User: The target is a Knr4/Smi1-like domain-containing protein from Streptomyces, possibly a single domain of it: MPPHANAGESVDWAAAERTWGTAFPHDYVTFMAEYGEGTISDFLYVLQPLPSPYWTDPDSGMRAETGTARELLTALPRPPGPAPAPDRVIAWGVTSGPDLLCWLTSDPDPDRWPVAVLGRHTPARVTVHDCGMTEFLRRLFLAAFDKCPLSGTRLWGETAPKFLHCREEQRIWDAGIDPWTTAPDPAPPRPGT

The starting design is a 92-residue minibinder: SIEDLFDAPPSKEALKEIDKLFIKFVRALNVGDYSAAKDFLKALIDFAKKNGIYRLADFFTYYRDYVFDEDHYEEFYKFSRRFRRLLRRLLR

Predicted starting complex, target first:
């Protein structure tokens, strides 16, 4: 999945570390520099750590999705085995399935944080994967988990994933074009069709 | 296009209220508070009707029963991102 021209995010990492009380994994820092906040194949949205300049809602982005993840974890019945502590998660992505993609942040070394998938509509509801964010994405695209870890299979074994930074996606929508199909911007969906 | 939900450009004040109610609706839905989600969706529909934004009101009235259906979640979340992008552009 190559980054397009004009991809990449300029993140104030000192401010991000002050806001979150932690450094971030190096693979995420590299991803943000190369790709930034954006969408993979119209399915998986990658969050930036500070309030996004692309949205007007101050409750959007990583802060809001982390809040949602913590609420979901607090509301779960006590499952057998190790459930992530609600105060030890940070959301880095969201899917259209919908799932929340998080790090479990208990280890003081962010490069050791595993990925947790919080599915609102999956039978497991929470799964933990002993890999970082970019390794999780690699395994997803290669179908290299025992089964698809996400509610939707859009990216499972995807050989041609496409990334659009949110500003580039917005530019294409503003031109009246669906950036994922290249067709004209479709009519709003009608229920039951 | 998604802009077809508005017959004429609404005021910025109306767009801000629509955005506020829509965000509350989506967040209630995201945490499984379906009672609150139904209340916020109803408030959004009522606000749109009061302000003459009839295509939006009609769309959400039709969609109301399907948004709580598991089979429509992916379509709805894709729509919600597009709708929020539209509102952000119109509020500039």
């Amino acid at each position: 999945m190559p980054p397009h021209a004009n991809a990449g995010e300029s993140v104030d990492w000192a401010a991000a570390e002050r806001t979150w009380g932690t450094a971030f994994p190096h693979d995420y820092v590299t991803f943000m520099a190369e790709y930034g906040e954006g969408t993979i194949s119209d399915f998986l949205y990658v969050l930036q750590p500070l309030p996004s300049p692309y949205w007007t809602d101050p409750d959007s982005g990583m802060r809001a999705e982390t809040g949602t993840a913590r609420e979901l974890l607090t509301a779960l019945p006590r499952p057998p085995g190790p459930a992530p502590a609600p105060d030890r998660v940070i959301a880095w992505g969201v899917t259209s399935g919908p799932d929340l993609l998080c790090w479990l942040t208990s280890d003081p070394d962010p490069d050791r944080w595993p990925v947790a998938v919080l599915g609102r509509h999956t039978p497991a509801r929470v799964t933990v994967h002993d890999c970082g964010m970019t390794e999780f994405l690699r395994r997803l695209f290669l179908a290299a988990f025992d089964k698809c870890p996400l509610s939707g299979t859009r990216l499972w074994g995807e050989t041609a994933p496409k990334f659009l930074h949110c500003r580039e996606e917005q530019r294409i929508w503003d031109a009246g074009i669906d950036p994922w199909t290249t067709a004209p911007d479709p009519a709003p969906p009608r229920p039951g069709t | 296009s998604i802009e077809d939900l508005f017959d004429a450009p609404p005021s910025k004040e109306a767009l801000k209220e629509i955005d506020k109610l829509f965000i509350k609706f989506v967040r209630a839905l995201n945490v499984g508070d379906y009672s609150a989600a139904k209340d916020f969706l109803k408030a959004l529909i009522d606000f749109a009707k009061k302000n003459g934004i009839y295509r939006l009101a009609d769309f959400f009235t039709y969609y109301r029963d399907y948004v709580f259906d598991e089979d429509h979640y992916e379509e709805f979340y894709k729509f919600s991102r597009r709708f929020r992008r539209l509102l952000r552009r119109l509020l500039r």

How does it sit on the target?

Advisor: Mainly through its fourth helix, which runs from Tyr73, against target Pro98 and His121, to Arg89, paired with target Asp174. Its first helix reaches target Asp59, Glu71 and Arg120, while aromatic side chains on its third helix meet the target's proline-rich tail. These structures and all the binding effects that follow may be plausible, but they are computed, not measured.

User: With that design as the reference, what does L29F+R88K do?

Advisor: Binder Leu29, in the first helix, has no stable target contact, and Arg88, in the fourth, only grazes target Trp55 and Thr56. The pair is computed to be favorable and becomes the reference. Lys88 rests against target Tyr54 and hydrogen-bonds to its backbone, while Phe29 makes no lasting contact. The lysine may fit this loop better, though neither mutation is tested alone.

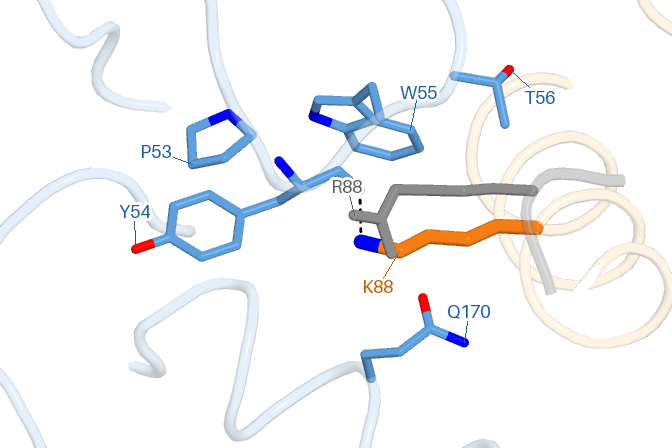
R88K near target Tyr54, Trp55 and Thr56, with the old side chain gray, the new one orange and target residues blue. In every panel, a dashed line is a polar contact in that particular model; the text goes by what most predictions agree on, which may be fewer bonds.

User: What about R81Q?

Advisor: Arg81, midway along the binder's fourth helix, hydrogen-bonds to target Thr39 and forms a salt bridge with target Glu169. The predicted effect is neutral, so the reference stays. Gln81 only brushes target Tyr45 and Trp55, which suggests that the arginine's polar links are dispensable here.

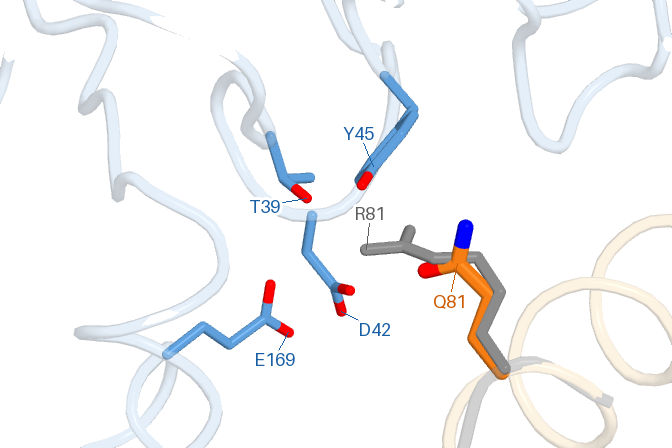
R81Q with target Thr39, Asp42, Tyr45 and Glu169.

User: And R85A, one turn along?

Advisor: Binder Arg85 lies against target Trp55, Glu169 and Gln170, with a salt bridge to that glutamate and hydrogen bonds to the glutamine and the target's Cys166 backbone. This variant is computed to be unfavorable. Ala85 retains only target Trp55, probably because a methyl group cannot span the gap between that loop residue and the target helix.

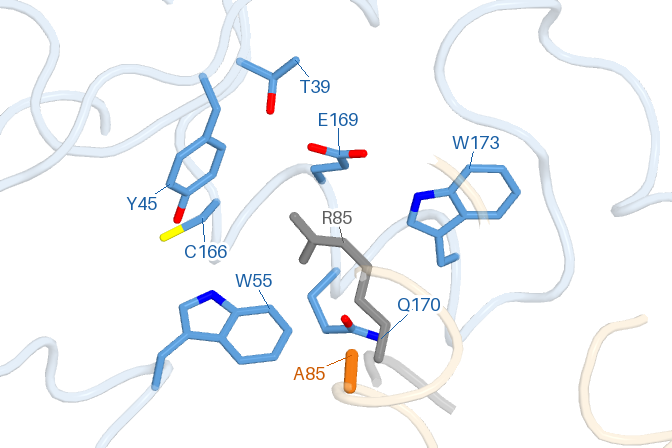
R85A with target Trp55, Cys166, Glu169 and Gln170.

User: How does R82Y+R85K fare?

Advisor: Binder Arg82 contacts target Trp173, pairs with target Asp185 and hydrogen-bonds to the target's Pro186 backbone, while Arg85 holds the network just described. The predicted effect is strongly negative. The variant cannot be placed reliably on the target, so its contacts are unknown and neither mutation can be singled out.

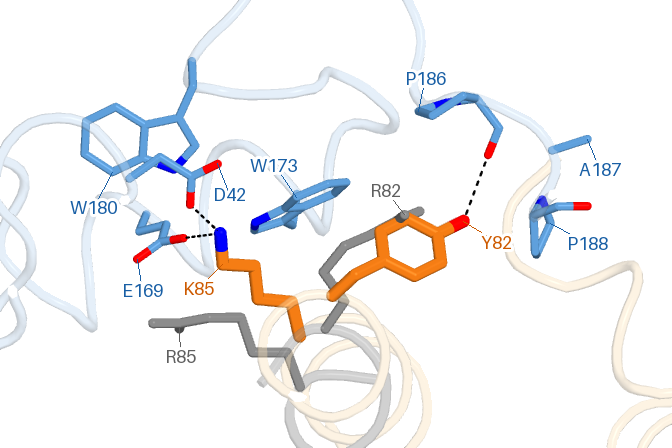
R82Y+R85K with target Glu169, Trp173 and Pro186.

User: What happens with R84Q?

Advisor: In the reference, Arg84 on the binder's fourth helix leans on target Trp55. Glutamine is computed to be favorable and is carried forward. It keeps that contact, while binder Lys88 also reaches the tryptophan and binder Asp19 meets target Thr56. Binder Arg27 loses its salt bridge to target Asp59. A shorter, uncharged side chain may let the neighbors settle around this target loop.

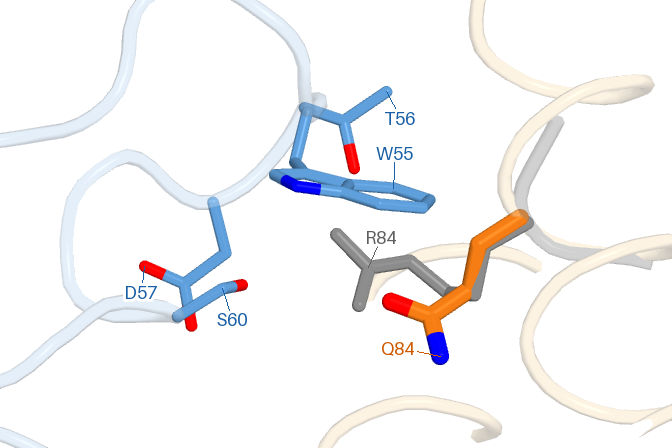
R84Q with target Trp55, Thr56 and Asp57.

User: What of R27E+F79V?

Advisor: Arg27, in the binder's first helix, now pairs with target Asp57, and Phe79, in its fourth, has no persistent target contact. Together the mutations are computed to be highly unfavorable. Neither new residue engages the target, and binder Asp19 and Val31 lose target Thr56 and Thr68, respectively, despite gains along the target's tail. The acidic loop may repel glutamate, or valine may weaken the binder's own packing.

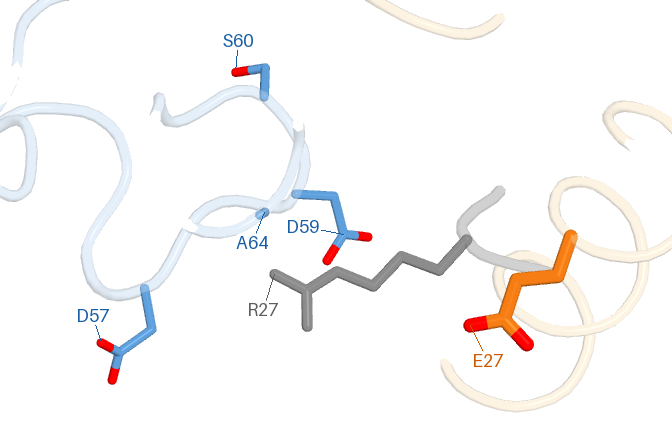
R27E with target Asp57, Asp59 and Ser60.

User: And R89K?

Advisor: Arg89, near the end of the binder's fourth helix, forms a salt bridge with target Asp174. The predicted effect is neutral, and arginine stays. Lys89 still touches the aspartate without the bridge, so that pairing seems to add little.

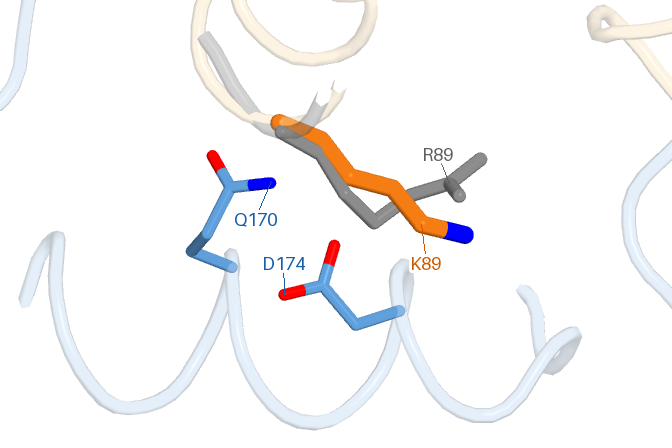
R89K with target Gln170 and Asp174.

User: What does R27Y+E74S do?

Advisor: Binder Arg27 pairs with target Asp57, and Glu74, early in the fourth helix, sits against target Phe43 and Ser96. Here the predicted effect is negative by a wide margin. No dependable bound arrangement emerges, so contacts cannot explain it. Both variants that replace Arg27 fare badly, but each carries a second mutation.

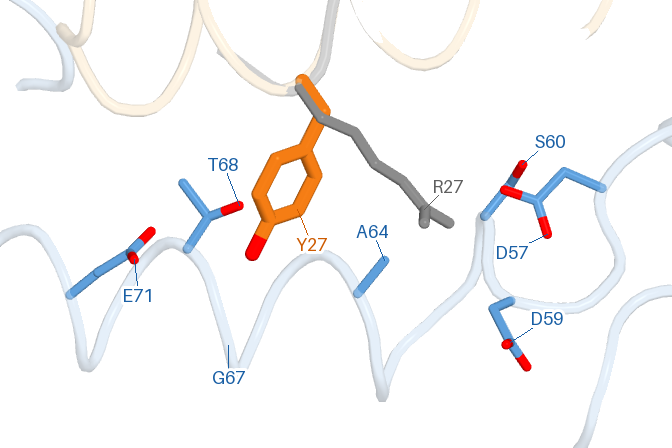
R27Y, overlaid on the earlier design's pose, with target Asp57, Asp59 and Thr68.

User: How about K78S?

Advisor: Lys78, on the binder's fourth helix, touches target Ser96 and makes a salt bridge with target Asp42. Serine is computed to be unfavorable. It holds no steady contact with the target, presumably being too short to reach either loop.

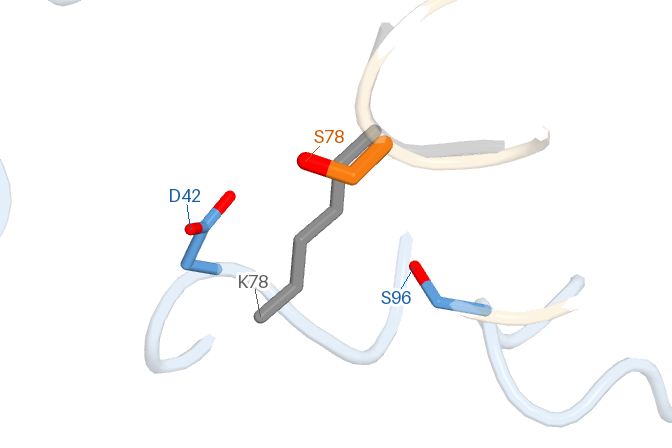
K78S with target Asp42 and Ser96.

User: And N30F?

Advisor: Asn30, late in the binder's first helix, rests against target Arg120. The mutation has a negative predicted effect. Phe30 meets the same arginine, but binder Tyr73 loses target Pro98, so the bulky ring may be nudging the neighboring surfaces apart.

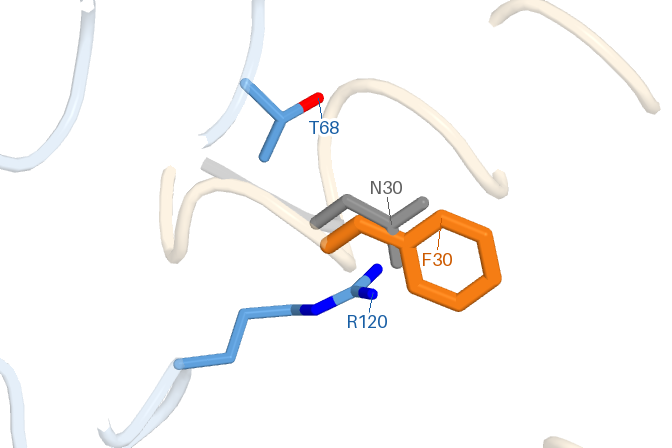
N30F with target Thr68 and Arg120.

User: What comes of I2F+V31Y?

Advisor: Ile2, in the binder's opening loop, skims target Asp185, Pro186 and Pro188, and Val31, in its first helix, sits against target Thr68 and Glu71. The combination is computed to be unfavorable. Phe2 settles on target Ala187 and Pro188, but Tyr31 loses the threonine. A poorer fit against the target helix could outweigh the added tail contact, though the two effects are not separated.

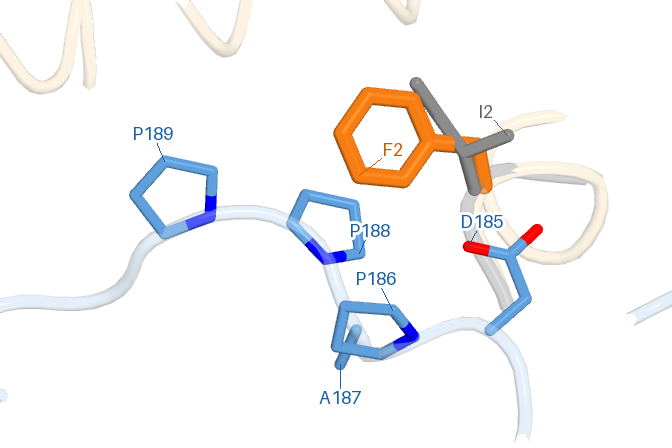
I2F with the target's tail from Asp185 to Pro189.

User: What about R81S?

Advisor: In the current reference, binder Arg81 lies against target Tyr45 and Trp55. The predicted effect is large and negative. Ser81 hardly reaches the tryptophan, and binder Tyr73 loses target Pro98. Since glutamine is tolerated here in an earlier reference, side-chain length probably matters more than charge.

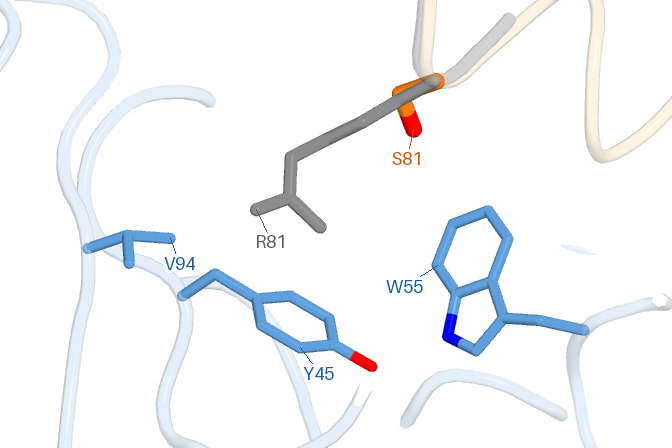
R81S with target Tyr45, Trp55 and Val94.

User: How does I2W+K78L compare?

Advisor: Binder Ile2 only grazes the target's tail, while Lys78 contacts target Asp42 and Ser96. This variant is computed to be unfavorable. Trp2 hydrogen-bonds to target Asp185 and the Pro186 backbone and lies on target Pro188 and Pro189. Leu78 keeps the serine but loses the aspartate. That loss is shared with K78S, making it a plausible cause.

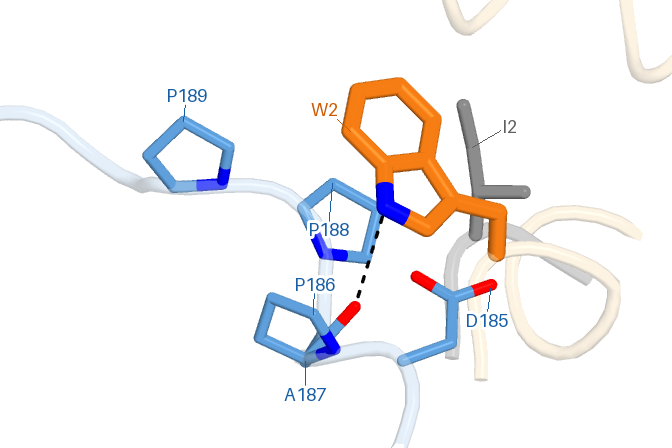
I2W with target Asp185, Pro186, Pro188 and Pro189.

User: And G32N+R85M?

Advisor: Gly32, in the loop after the binder's first helix, has no stable target contact. Binder Arg85 touches target Trp55, Glu169, Gln170 and Trp173, with a salt bridge to the glutamate. The predicted effect is positive, and both mutations enter the reference. Asn32 hydrogen-bonds to target His121 and the Arg120 backbone. Met85 still spans target Trp55, Glu169 and Gln170, while binder Arg81 takes over the salt bridge. Methionine seems to supply the reach that alanine lacks, but the gain cannot be assigned to either mutation alone.

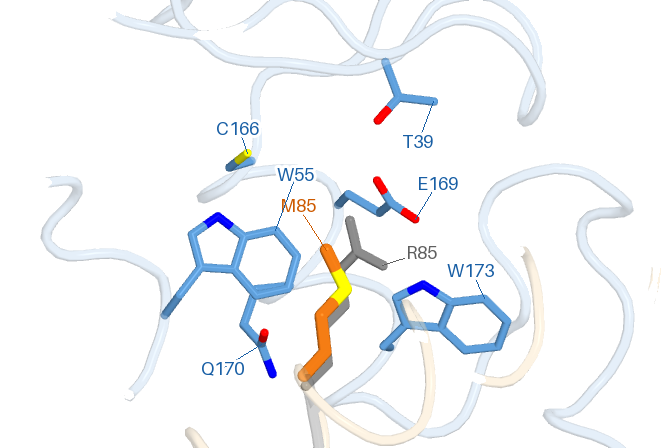
R85M with target Trp55, Glu169, Gln170 and Trp173.

User: What does R89K do in this reference?

Advisor: Binder Arg89 still pairs with target Asp174. The swap is again computed to be neutral and is not kept. Lys89 retains the contact without the salt bridge, suggesting that either basic residue can serve.

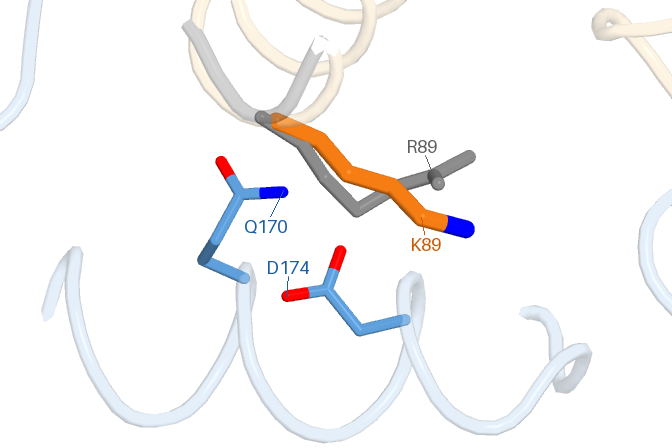
R89K beside target Gln170 and Asp174.

User: How about N30G?

Advisor: Binder Asn30 touches target Arg120 and hydrogen-bonds to it. The predicted effect is negligible, so asparagine remains. Gly30 makes only glancing contact with target Thr68, Leu72, Arg120 and His121. Taken with N30F, this suggests that avoiding bulk here matters more than the hydrogen bond.

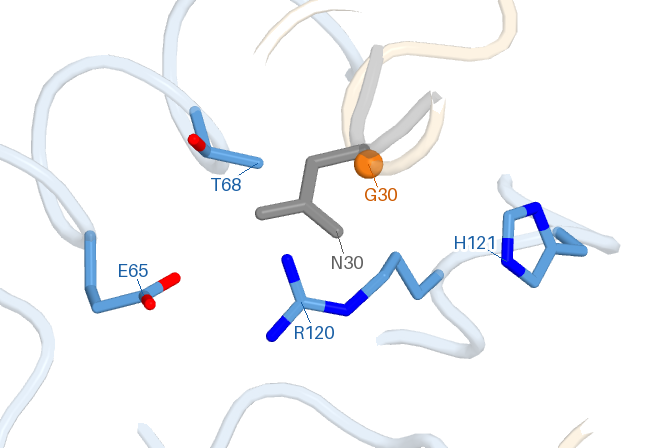
N30G with target Thr68, Arg120 and His121.

User: And E74K?

Advisor: Binder Glu74 sits against target Phe43 and Ser96. Reversing its charge is computed to be unfavorable. Lys74 keeps only the serine, and binder Tyr73 loses target Pro98, although binder Arg27 gains a salt bridge to target Asp59. Lysine probably disturbs the fit at this end of the helix, whether through shape or charge.

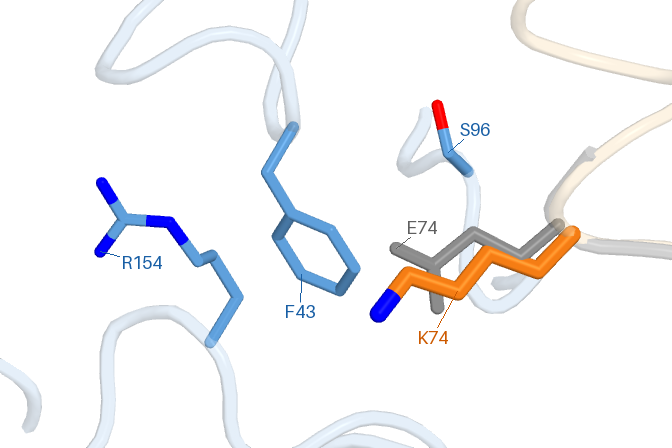
E74K with target Phe43, Ser96 and Arg154.

User: Which design comes out best overall?

Advisor: The one carrying L29F+G32N+R84Q+R85M+R88K, which is computed to be far more favorable than the start and has a confidently modelled interface.

Its sequence is: SIEDLFDAPPSKEALKEIDKLFIKFVRAFNVNDYSAAKDFLKALIDFAKKNGIYRLADFFTYYRDYVFDEDHYEEFYKFSRRFQMLLKRLLR

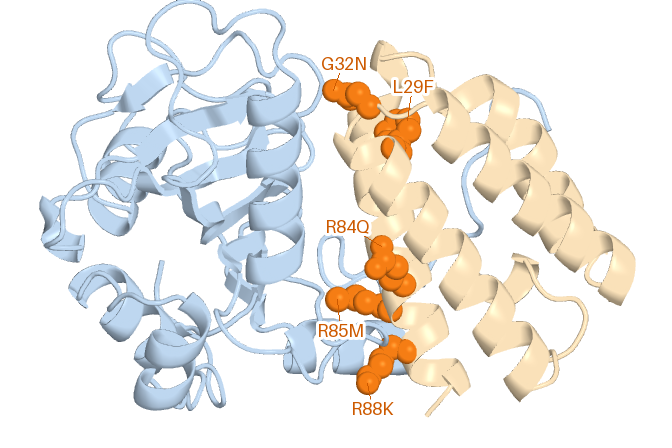
The final complex, with the target pale blue, the binder pale orange and side chains that differ from the start as orange spheres.

User: What does this target want from a binder?

Advisor: The predictions favor a helix that surrounds target Trp55 with long side chains, as binder Arg81, Gln84, Met85 and Lys88 do. Reach appears more important than positive charge at 81 and 85, and glutamine is preferred to arginine at 84. Along the same helix they favor Lys78 near target Asp42 and Glu74 against target Phe43, with aromatic Tyr73 and Tyr77 covering target Pro98. The best model also keeps binder Arg82 paired with target Asp185, while binder position 89 accepts arginine or lysine.

On the binder's first helix and the following loop, the favored arrangement has Arg27 facing the target's acidic loop, compact residues at 30 and 31, and Asn32 hydrogen-bonding to target His121, though only position 30 is tested alone.

The predictions argue against very short side chains at binder positions 78, 81 and 85, phenylalanine at 30 and lysine at 74. Aromatic residues at binder position 2 add contact with the target's tail, but neither variant containing one improves predicted binding.